Target, a putative bacterial pterin-4-alpha-carbinolamine dehydratase: MTELAQQKCQPYQSGSSPITAEEITALQAKIPDWNLLEYEGIPRLQKLYKFANFQGAIAFTNAVGEAAEKEGHHPALLTEWGKVTVSWWTHDVGGLHQNDFIMAARTDDIYRQQNA

Starting antibody Fv: VH: DVQLQESGPSLVKPSQTLSLTCSVTGDSDSILQQSWIRKFPGNRLEYMGYVDVFDRRLYNPSLKSRISITRDTSKNQYYLDLNSVTTEDTATYYCANNNFEYWGQGTLVTVSA VL: DIVLTQSPATLSVTPGNSVSLSCRASQSLSIFRHWYQQKSHESPRLLIKYIITLASGIPSRFSGSGSGTDFTLSINSVETEDFGMYFCQQHSRKPLTFGGGTKLEIK

Predicted structure:
Amino acid sequence: MTELAQQKCQPYQSGSSPITAEEITALQAKIPDWNLLEYEGIPRLQKLYKFANFQGAIAFTNAVGEAAEKEGHHPALLTEWGKVTVSWWTHDVGGLHQNDFIMAARTDDIYRQQNA
Amino acid sequence: DVQLQESGPSLVKPSQTLSLTCSVTGDSDSILQQSWIRKFPGNRLEYMGYVDVFDRRLYNPSLKSRISITRDTSKNQYYLDLNSVTTEDTATYYCANNNFEYWGQGTLVTVSA
Amino acid sequence: DIVLTQSPATLSVTPGNSVSLSCRASQSLSIFRHWYQQKSHESPRLLIKYIITLASGIPSRFSGSGSGTDFTLSINSVETEDFGMYFCQQHSRKPLTFGGGTKLEIK
Repeated sequence: MTELAQQKCQPYQSGSSPITAEEITALQAKIPDWNLLEYEGIPRLQKLYKFANFQGAIAFTNAVGEAAEKEGHHPALLTEWGKVTVSWWTHDVGGLHQNDFIMAARTDDIYRQQNA
Repeated sequence: DVQLQESGPSLVKPSQTLSLTCSVTGDSDSILQQSWIRKFPGNRLEYMGYVDVFDRRLYNPSLKSRISITRDTSKNQYYLDLNSVTTEDTATYYCANNNFEYWGQGTLVTVSA
Repeated sequence: DIVLTQSPATLSVTPGNSVSLSCRASQSLSIFRHWYQQKSHESPRLLIKYIITLASGIPSRFSGSGSGTDFTLSINSVETEDFGMYFCQQHSRKPLTFGGGTKLEIK
């Protein structure tokens, strides 16, 4: 489990200060394969994961869903034959929060564990 | 790594539809958004729009109903259609992925009678 | 639309000297501000993303800074391979827009 994935998700409040360029840079360096993409004015962390079949993709989707429920912080998941696209953002701040980076790192760890 | 290559006509007549293809080789499944950008004579760049893995499309309002961006994942191809072109649409057209980490080589399209 | 005004339009420099290229936005922007290099007969190349972050494979002589409406690309000790066009770009507000470019040329 990566160091970022081990950090505890923190509560946030509506109206929290925007994440800074320095914070994004430091956090993204820990999850370098994730893409910071915008949709409808809202930045998101997105990554595509590959699998040998649909069964593996569904199992991964369910494992990420379990981690999301445990933290009360939920992603978008697009599951297709042999691939899953995961998107993290924080709805209440209309963008990114440190928790999104933590959950992205945990998503990477779930993938590694499933393919170990 | 991803390789992108634009293809299509180099000359289009006014009022016709400009149709271009972006062919993807390499790690094509890593494409989350596929964008089209054009560069006019005089070095002005204009973002045209994208299609993403959710089949969502975002178009520059300046191109409004003239533009269509589509994809065929079975062929790893992305398409640009620009309707009702004029000489002002003469430009070099590029496709680029995600956060523009990879760009195609560009294809010059001239709109002339 | 957000207008990005780049200055200067042309910058002549002797290799070895340092330069700064300026980009000013018509409104205050978030972190989605980037820099691209385009050499003659080549496609644009991402240099800096999110104001300060070097793209993969970009030499450390390039750096970025900015706040509010202004952001800057700095090149410490310009090399002959650095000559070409530089474009700033924003995606904090729709639509995505580019600056008009700065040409970096040998003095």

The site spanned a helix (A21 to Q28), a strand and loop (N35 to R44), and neighboring strands carrying Q46, L48, K50, L78, K83, T85 and S87. At the start, VL lay against the helix, VH reached L78 and the lysines, and both met the strand around E38. Binder residues are marked VH or VL and numbered sequentially along each chain; unmarked residues are the target's. All structures and binding outcomes here were predicted computationally, and none was measured. Each variant was compared with its parent, the best design up to then.

With Y to V at VH position 50 and H to R at VL position 91, predicted affinity stayed about where it was. VL R91 replaced histidine's hydrogen bond to E38 with a salt bridge, while VH V50 gave up only a faint contact with E38 and Y39. The acid seemed to accept either partner, and the starting design remained the parent.

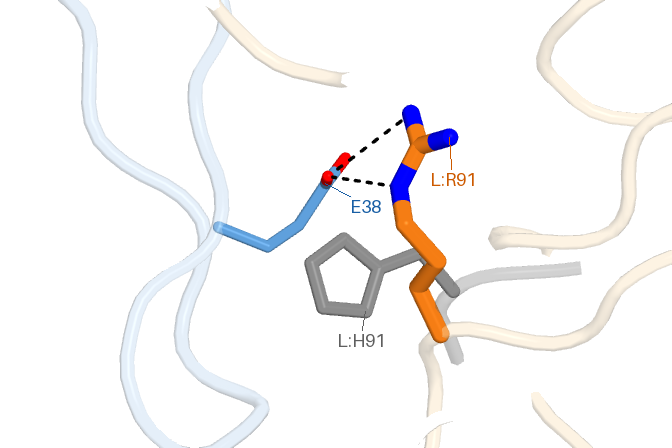
H to R at VL position 91 beside E38, with the old side chain gray, the new one orange and target residues blue. Throughout, dashed lines are the polar contacts of just the one model drawn; the text follows the consensus of the predictions, so the two can differ.

Given Y to N at VH position 50, N to D at VH 98, F to V at VL 32 and Y to T at VL 50, predicted binding dropped. VL Y50 had rested against L36 and hydrogen-bonded to its backbone; threonine only grazed A21. VL V32 traded L36 for E38, VH D98 settled against L37, and VH N50 made no lasting contact. Removing both VL rings plausibly left L36 poorly covered.

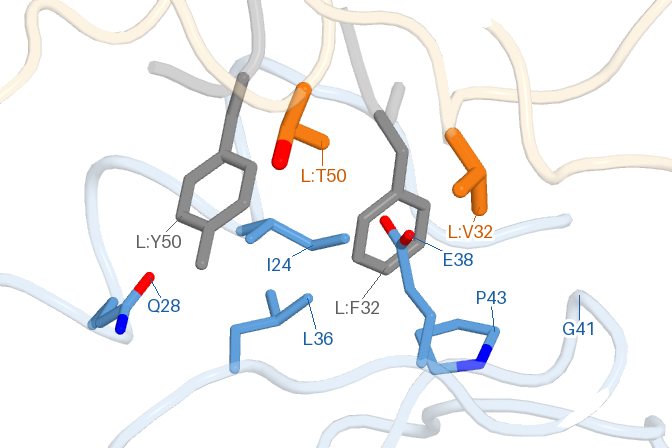
F to V at VL position 32 and Y to T at VL 50, near L36, E38 and P43.

When the binder took on F to H at VH position 54 and N to D at VH 99, its modelled engagement was impaired. VH H54 still met L78, though with a more polar ring. VH D99 lost the hydrogen bond to the L36 backbone, perhaps because aspartate, unlike asparagine, has no side-chain donor.

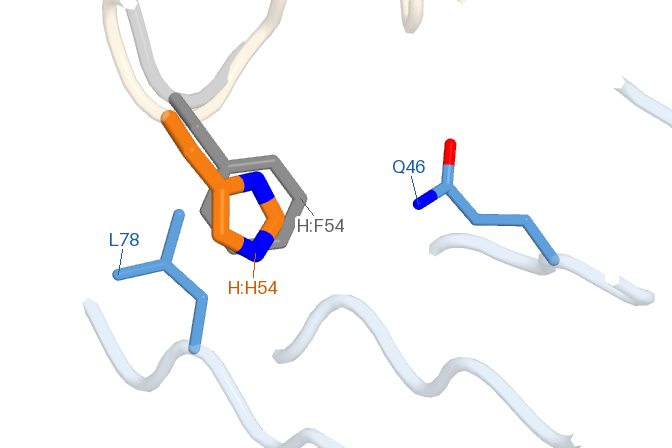
F to H at VH position 54, with Q46 and L78.

D to E at VH position 29 with N to H at VH 99 disfavored predicted binding. VH E29 kept the contact with K50 and the salt bridge to K83. VH H99 kept the L36 backbone bond and lay against N35, L36 and L37. These contacts did not explain the decline.

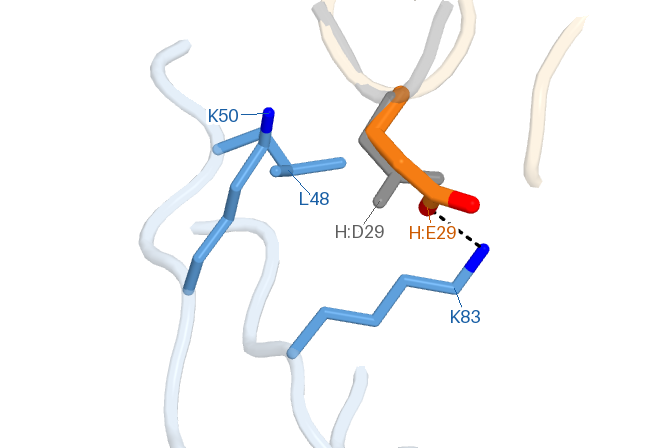
D to E at VH position 29, with L48, K50 and K83.

After D to G at VH position 27 and T to Y at VL 53, computed affinity was lower. Glycine removed a salt bridge to K50, and tyrosine still touched T25 but lacked threonine's hydrogen bond to it. Either polar loss could have been responsible.

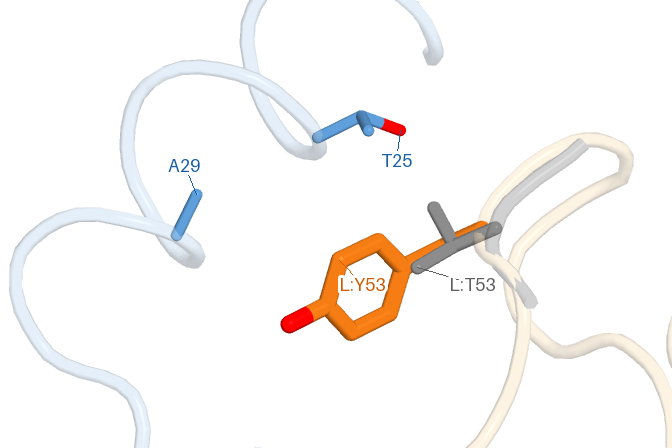
T to Y at VL position 53, with T25 and A29.

With F to T at VL position 32 and I to L at VL 52, predicted affinity rose. VL L52 extended its contact along the helix from A21 and E22 to T25. VL T32 kept P43 and exchanged L36 for E38, while VL Y50 lost its L36 backbone bond but now hydrogen-bonded to E38. Leucine's shape may have suited the helix, or the smaller threonine may have made room around E38. This variant became the parent.

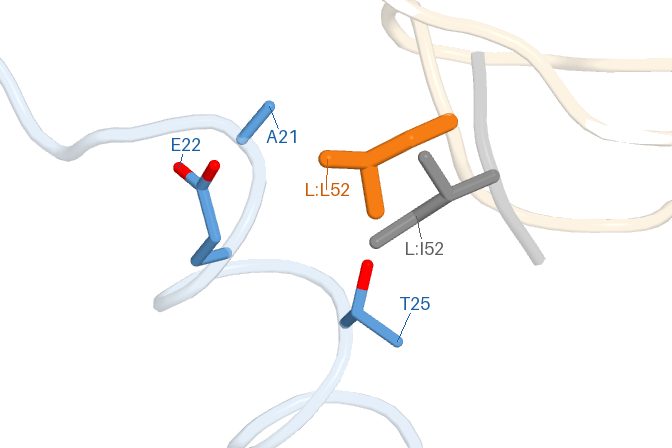
I to L at VL position 52, with A21, E22 and T25.

Given L to T at VH position 32, N to V at VH 98, N to Y at VH 99 and H to L at VL 91, predicted binding dropped sharply. The variant could not be placed reliably, so its contacts were unknown. In the parent, the three VH residues had met L37, VH N99 had bonded to the L36 and E38 backbone, and VL H91 to E38 and G41. Leucine could not have supplied histidine's side-chain bonds, one of several possible causes.

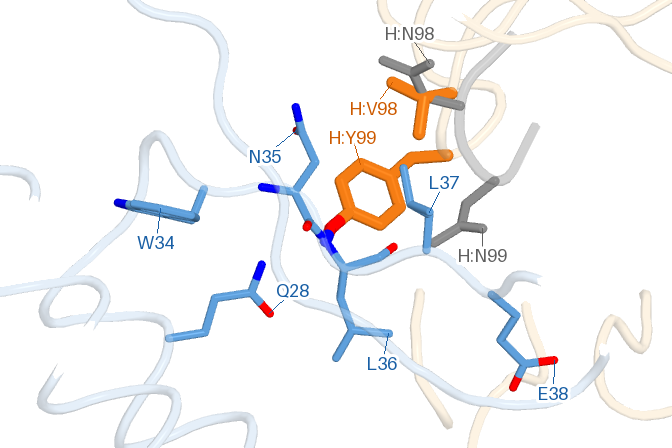
N to Y at VH position 99 and N to V at VH 98, near N35, L36, L37 and E38.

Once the binder carried D to G at VH position 29 and T to R at VL 32, its modelled engagement was severely impaired, and its placement was uncertain. Glycine removed the carboxylate that had paired with K50 and K83. Arginine, despite complementing E38 in charge, may have been too long for threonine's place against E38 and P43.

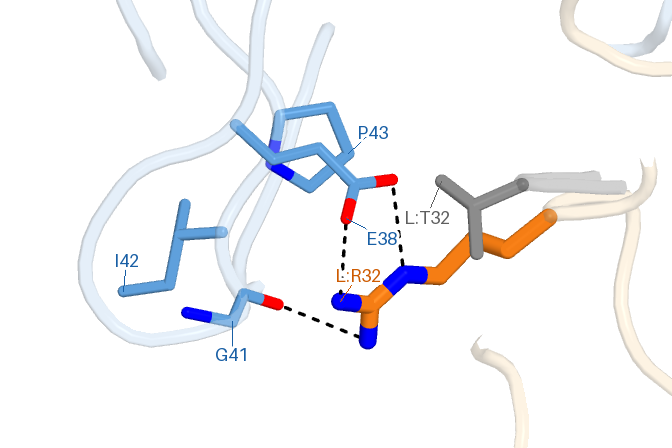
T to R at VL position 32, with E38, G41, I42 and P43.

L to Y at VH position 32 with D to N at VH 52 disfavored predicted binding. VH Y32 kept L37 but left N35 and Q46 for Y39, from which VH N52 and VH R56 withdrew. VH Y50 gained a hydrogen bond to E40, but VH N99 lost its bond to the L36 backbone. The larger ring may have shifted the fit along the strand.

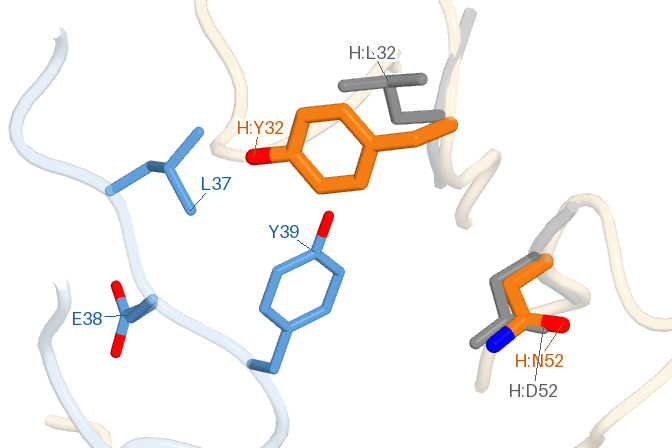
L to Y at VH position 32 and D to N at VH 52, near L37, E38 and Y39, with the old binder overlaid on the new pose.

After R to S at VH position 56, E to D at VH 101, Y to Q at VL 50 and L to Y at VL 52, computed affinity was much lower. VL Y50 had spanned I24, L36, E38 and P43; glutamine kept only L36. VL Y52 kept only A21. VH S56 removed a positive charge near R44 but also lost Y39, and VH 101 had been marginal. Thinner VL coverage of the helix and strand probably contributed.

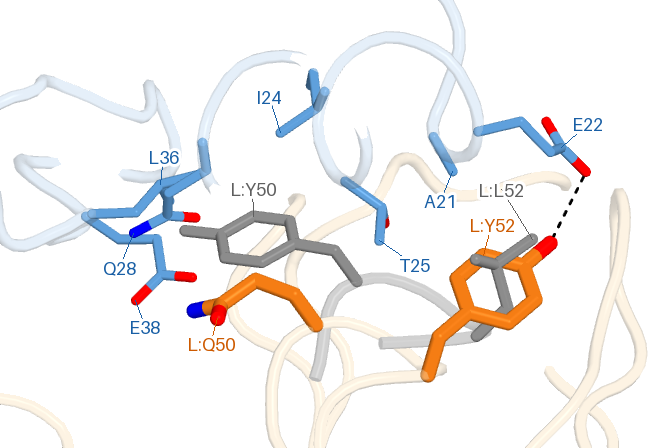
Y to Q at VL position 50 and L to Y at VL 52, near A21, I24, T25, L36 and E38.

With Q to G at VH position 33 and K to S at VL 94, predicted affinity rose. Glycine gave up a hydrogen bond to the E38 backbone, and serine exchanged a salt bridge to E40 for a faint touch on E40 and G41. VH contacts with L37 and Q46 also thinned. The contacts offered no explanation for the gain, though burying long polar side chains can cost as much as their bonds return. Both substitutions were carried forward.

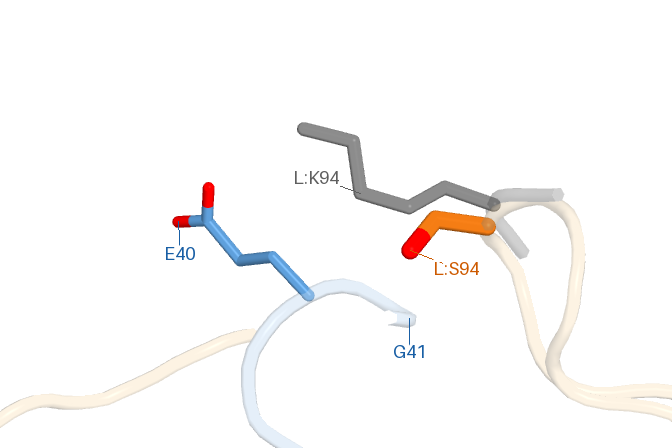
K to S at VL position 94, with E40 and G41.

Given R to E at VH position 56, T to A at VL 32, L to A at VL 52 and H to G at VL 91, predicted binding dropped steeply. VH E56 lost Y39, and its charge found no pairing with R44. VL A32 lost P43, VL A52 only brushed the helix, and VL G91 lost the bonds to E38 and G41. The smaller side chains likely left gaps across the VL face.

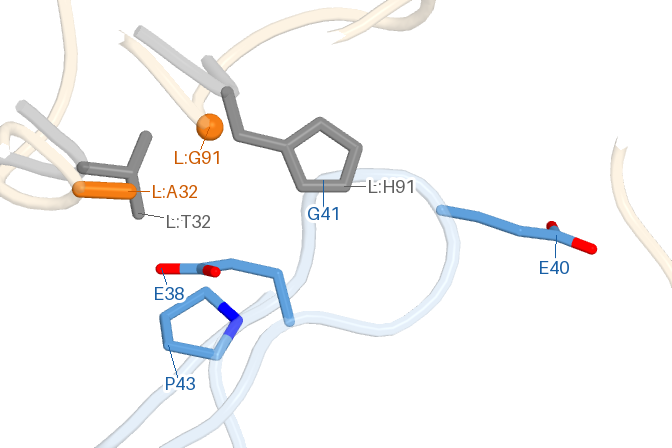
H to G at VL position 91 and T to A at VL 32, with E38, E40, G41 and P43.

When the binder took on I to V at VL position 51 and H to Q at VL 91, its modelled engagement was greatly impaired. VL V51 nearly lost A21. VL Q91 still lay against E38 and bonded to G41 through its backbone, but made no hydrogen bond to E38. Since arginine had engaged that acid and been tolerated, the missing bond was a plausible cause, although the shorter valine could have contributed.

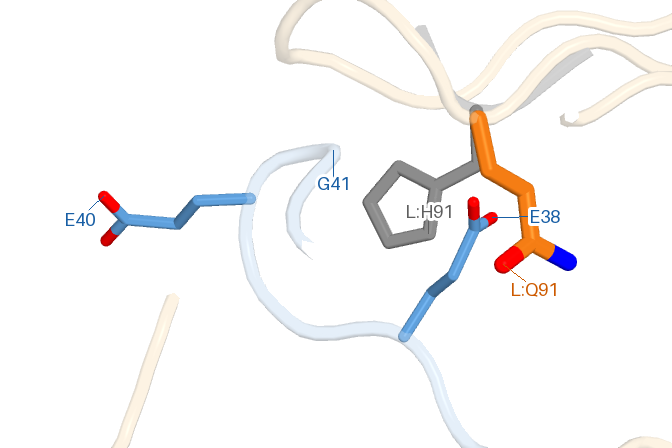
H to Q at VL position 91, with E38, E40 and G41.

D to Q at VH position 29, L to I at VH 32, N to E at VH 99 and L to E at VL 52 strongly disfavored predicted binding. No dependable arrangement of the complex emerged. Glutamine removed the charge facing K50, and the glutamates replaced residues that had met L37 and the helix, where E22 might repel an acid. The effect of branching differently at VH 32, beside N35, could not be separated.

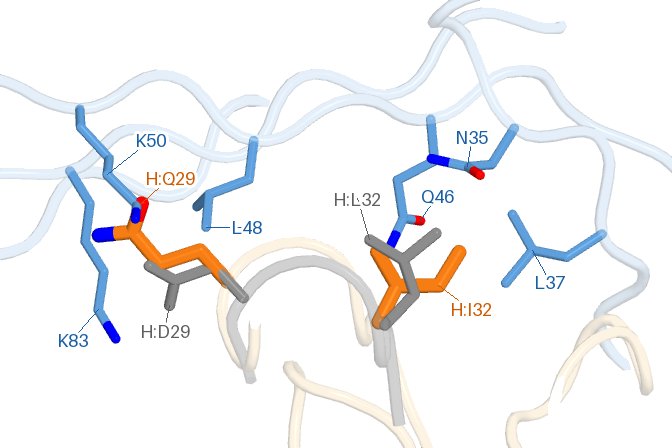
D to Q at VH position 29 and L to I at VH 32, near N35, L37, K50 and K83, with the variant overlaid on the parent's pose.

After G to Q at VH position 33 and H to G at VL 91, computed affinity was lower. The restored VH Q33 regained its E38 backbone bond, and VH contacts with L37 and Q46 returned. VL G91, however, lost the bonds to E38 and G41, and the recovered contacts apparently did not compensate.

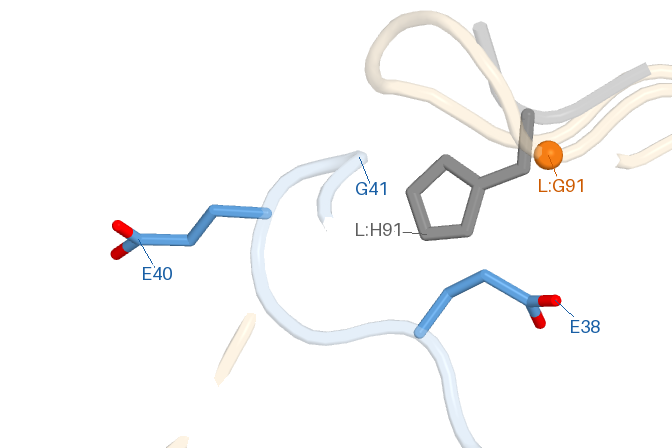
H to G at VL position 91, with E38, E40 and G41.

With I to V at VH position 31, F to W at VH 54, L to Y at VH 58 and E to Q at VH 101, predicted affinity rose. Where phenylalanine had met only L78, VH W54 spread across Q46, L78, T85 and S87, and VH V53 joined it at L78. VH Y58 kept the E40 contact, VH N99 moved from L37 to a hydrogen bond with N35, and VH 31 and 101 stayed off the target. The broad indole was the likeliest contributor, though it was never tested alone. This variant became the parent.

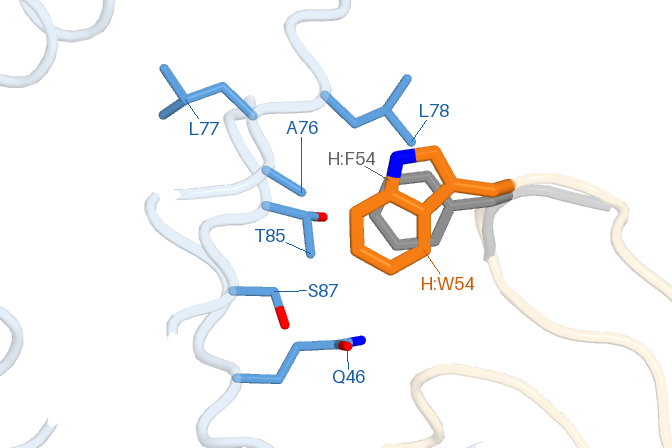
F to W at VH position 54, with Q46, L78, T85 and S87.

Given D to I at VH position 29 and Y to F at VH 58, predicted binding dropped. VH I29 lost the salt bridges to K50 and K83 and the contact with L48, while VH F58 still met E40. VH W54 also slipped off T85, and VH R56 off Y39. Removing the acid beside the lysines seemed the likelier cause, and the parent was kept.

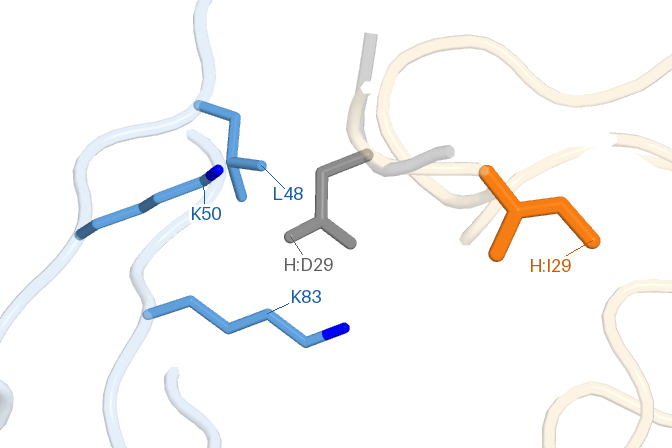
D to I at VH position 29, with L48, K50 and K83.

The best design overall was the VH W54 variant, with a confidently modelled interface and predicted binding far better than the start. It carried V31, G33, W54, Y58 and Q101 in VH, and T32, L52 and S94 in VL.

Final Fv: VH: DVQLQESGPSLVKPSQTLSLTCSVTGDSDSVLGQSWIRKFPGNRLEYMGYVDVWDRRYYNPSLKSRISITRDTSKNQYYLDLNSVTTEDTATYYCANNNFQYWGQGTLVTVSA VL: DIVLTQSPATLSVTPGNSVSLSCRASQSLSITRHWYQQKSHESPRLLIKYILTLASGIPSRFSGSGSGTDFTLSINSVETEDFGMYFCQQHSRSPLTFGGGTKLEIK

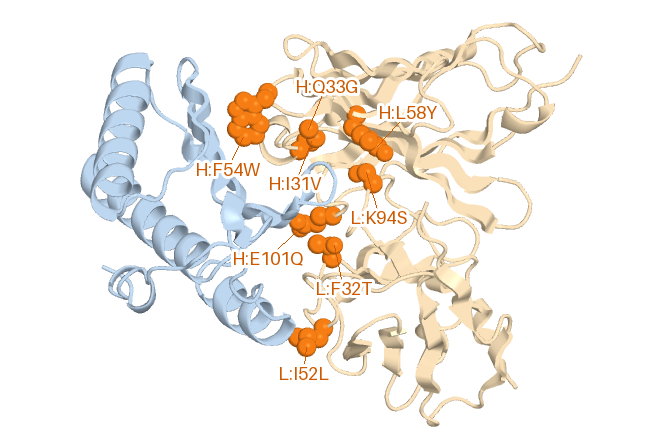
The final complex, with the target pale blue, the binder pale orange and side chains that differ from the start as orange spheres.

Every variant combined substitutions, so the preferences at single positions remained inferences. Around E38, the predictions favored hydrogen-bonding partners: VL H91, VL H34 and VL Y50, whose ring also covered I24, L36 and P43, with a small threonine beside them at VL 32. Along the helix they favored aliphatic VL I51 and VL L52, with VL T53 bonding to T25. On the VH side they favored aspartates at 27 and 29 facing K50 and K83, a broad aromatic at 54 over L78, leucine at 32 and asparagine at 99 near N35, and arginine at 56 against Y39 despite nearby R44.

The predictions argued against removing those acids, shrinking the VL side chains on the helix, replacing VL Y50 or VH N99, or putting a residue at VL 91 that failed to bond to E38. Not every polar contact was needed: predicted binding improved when the bonds made by VH Q33 and VL K94 were given up together.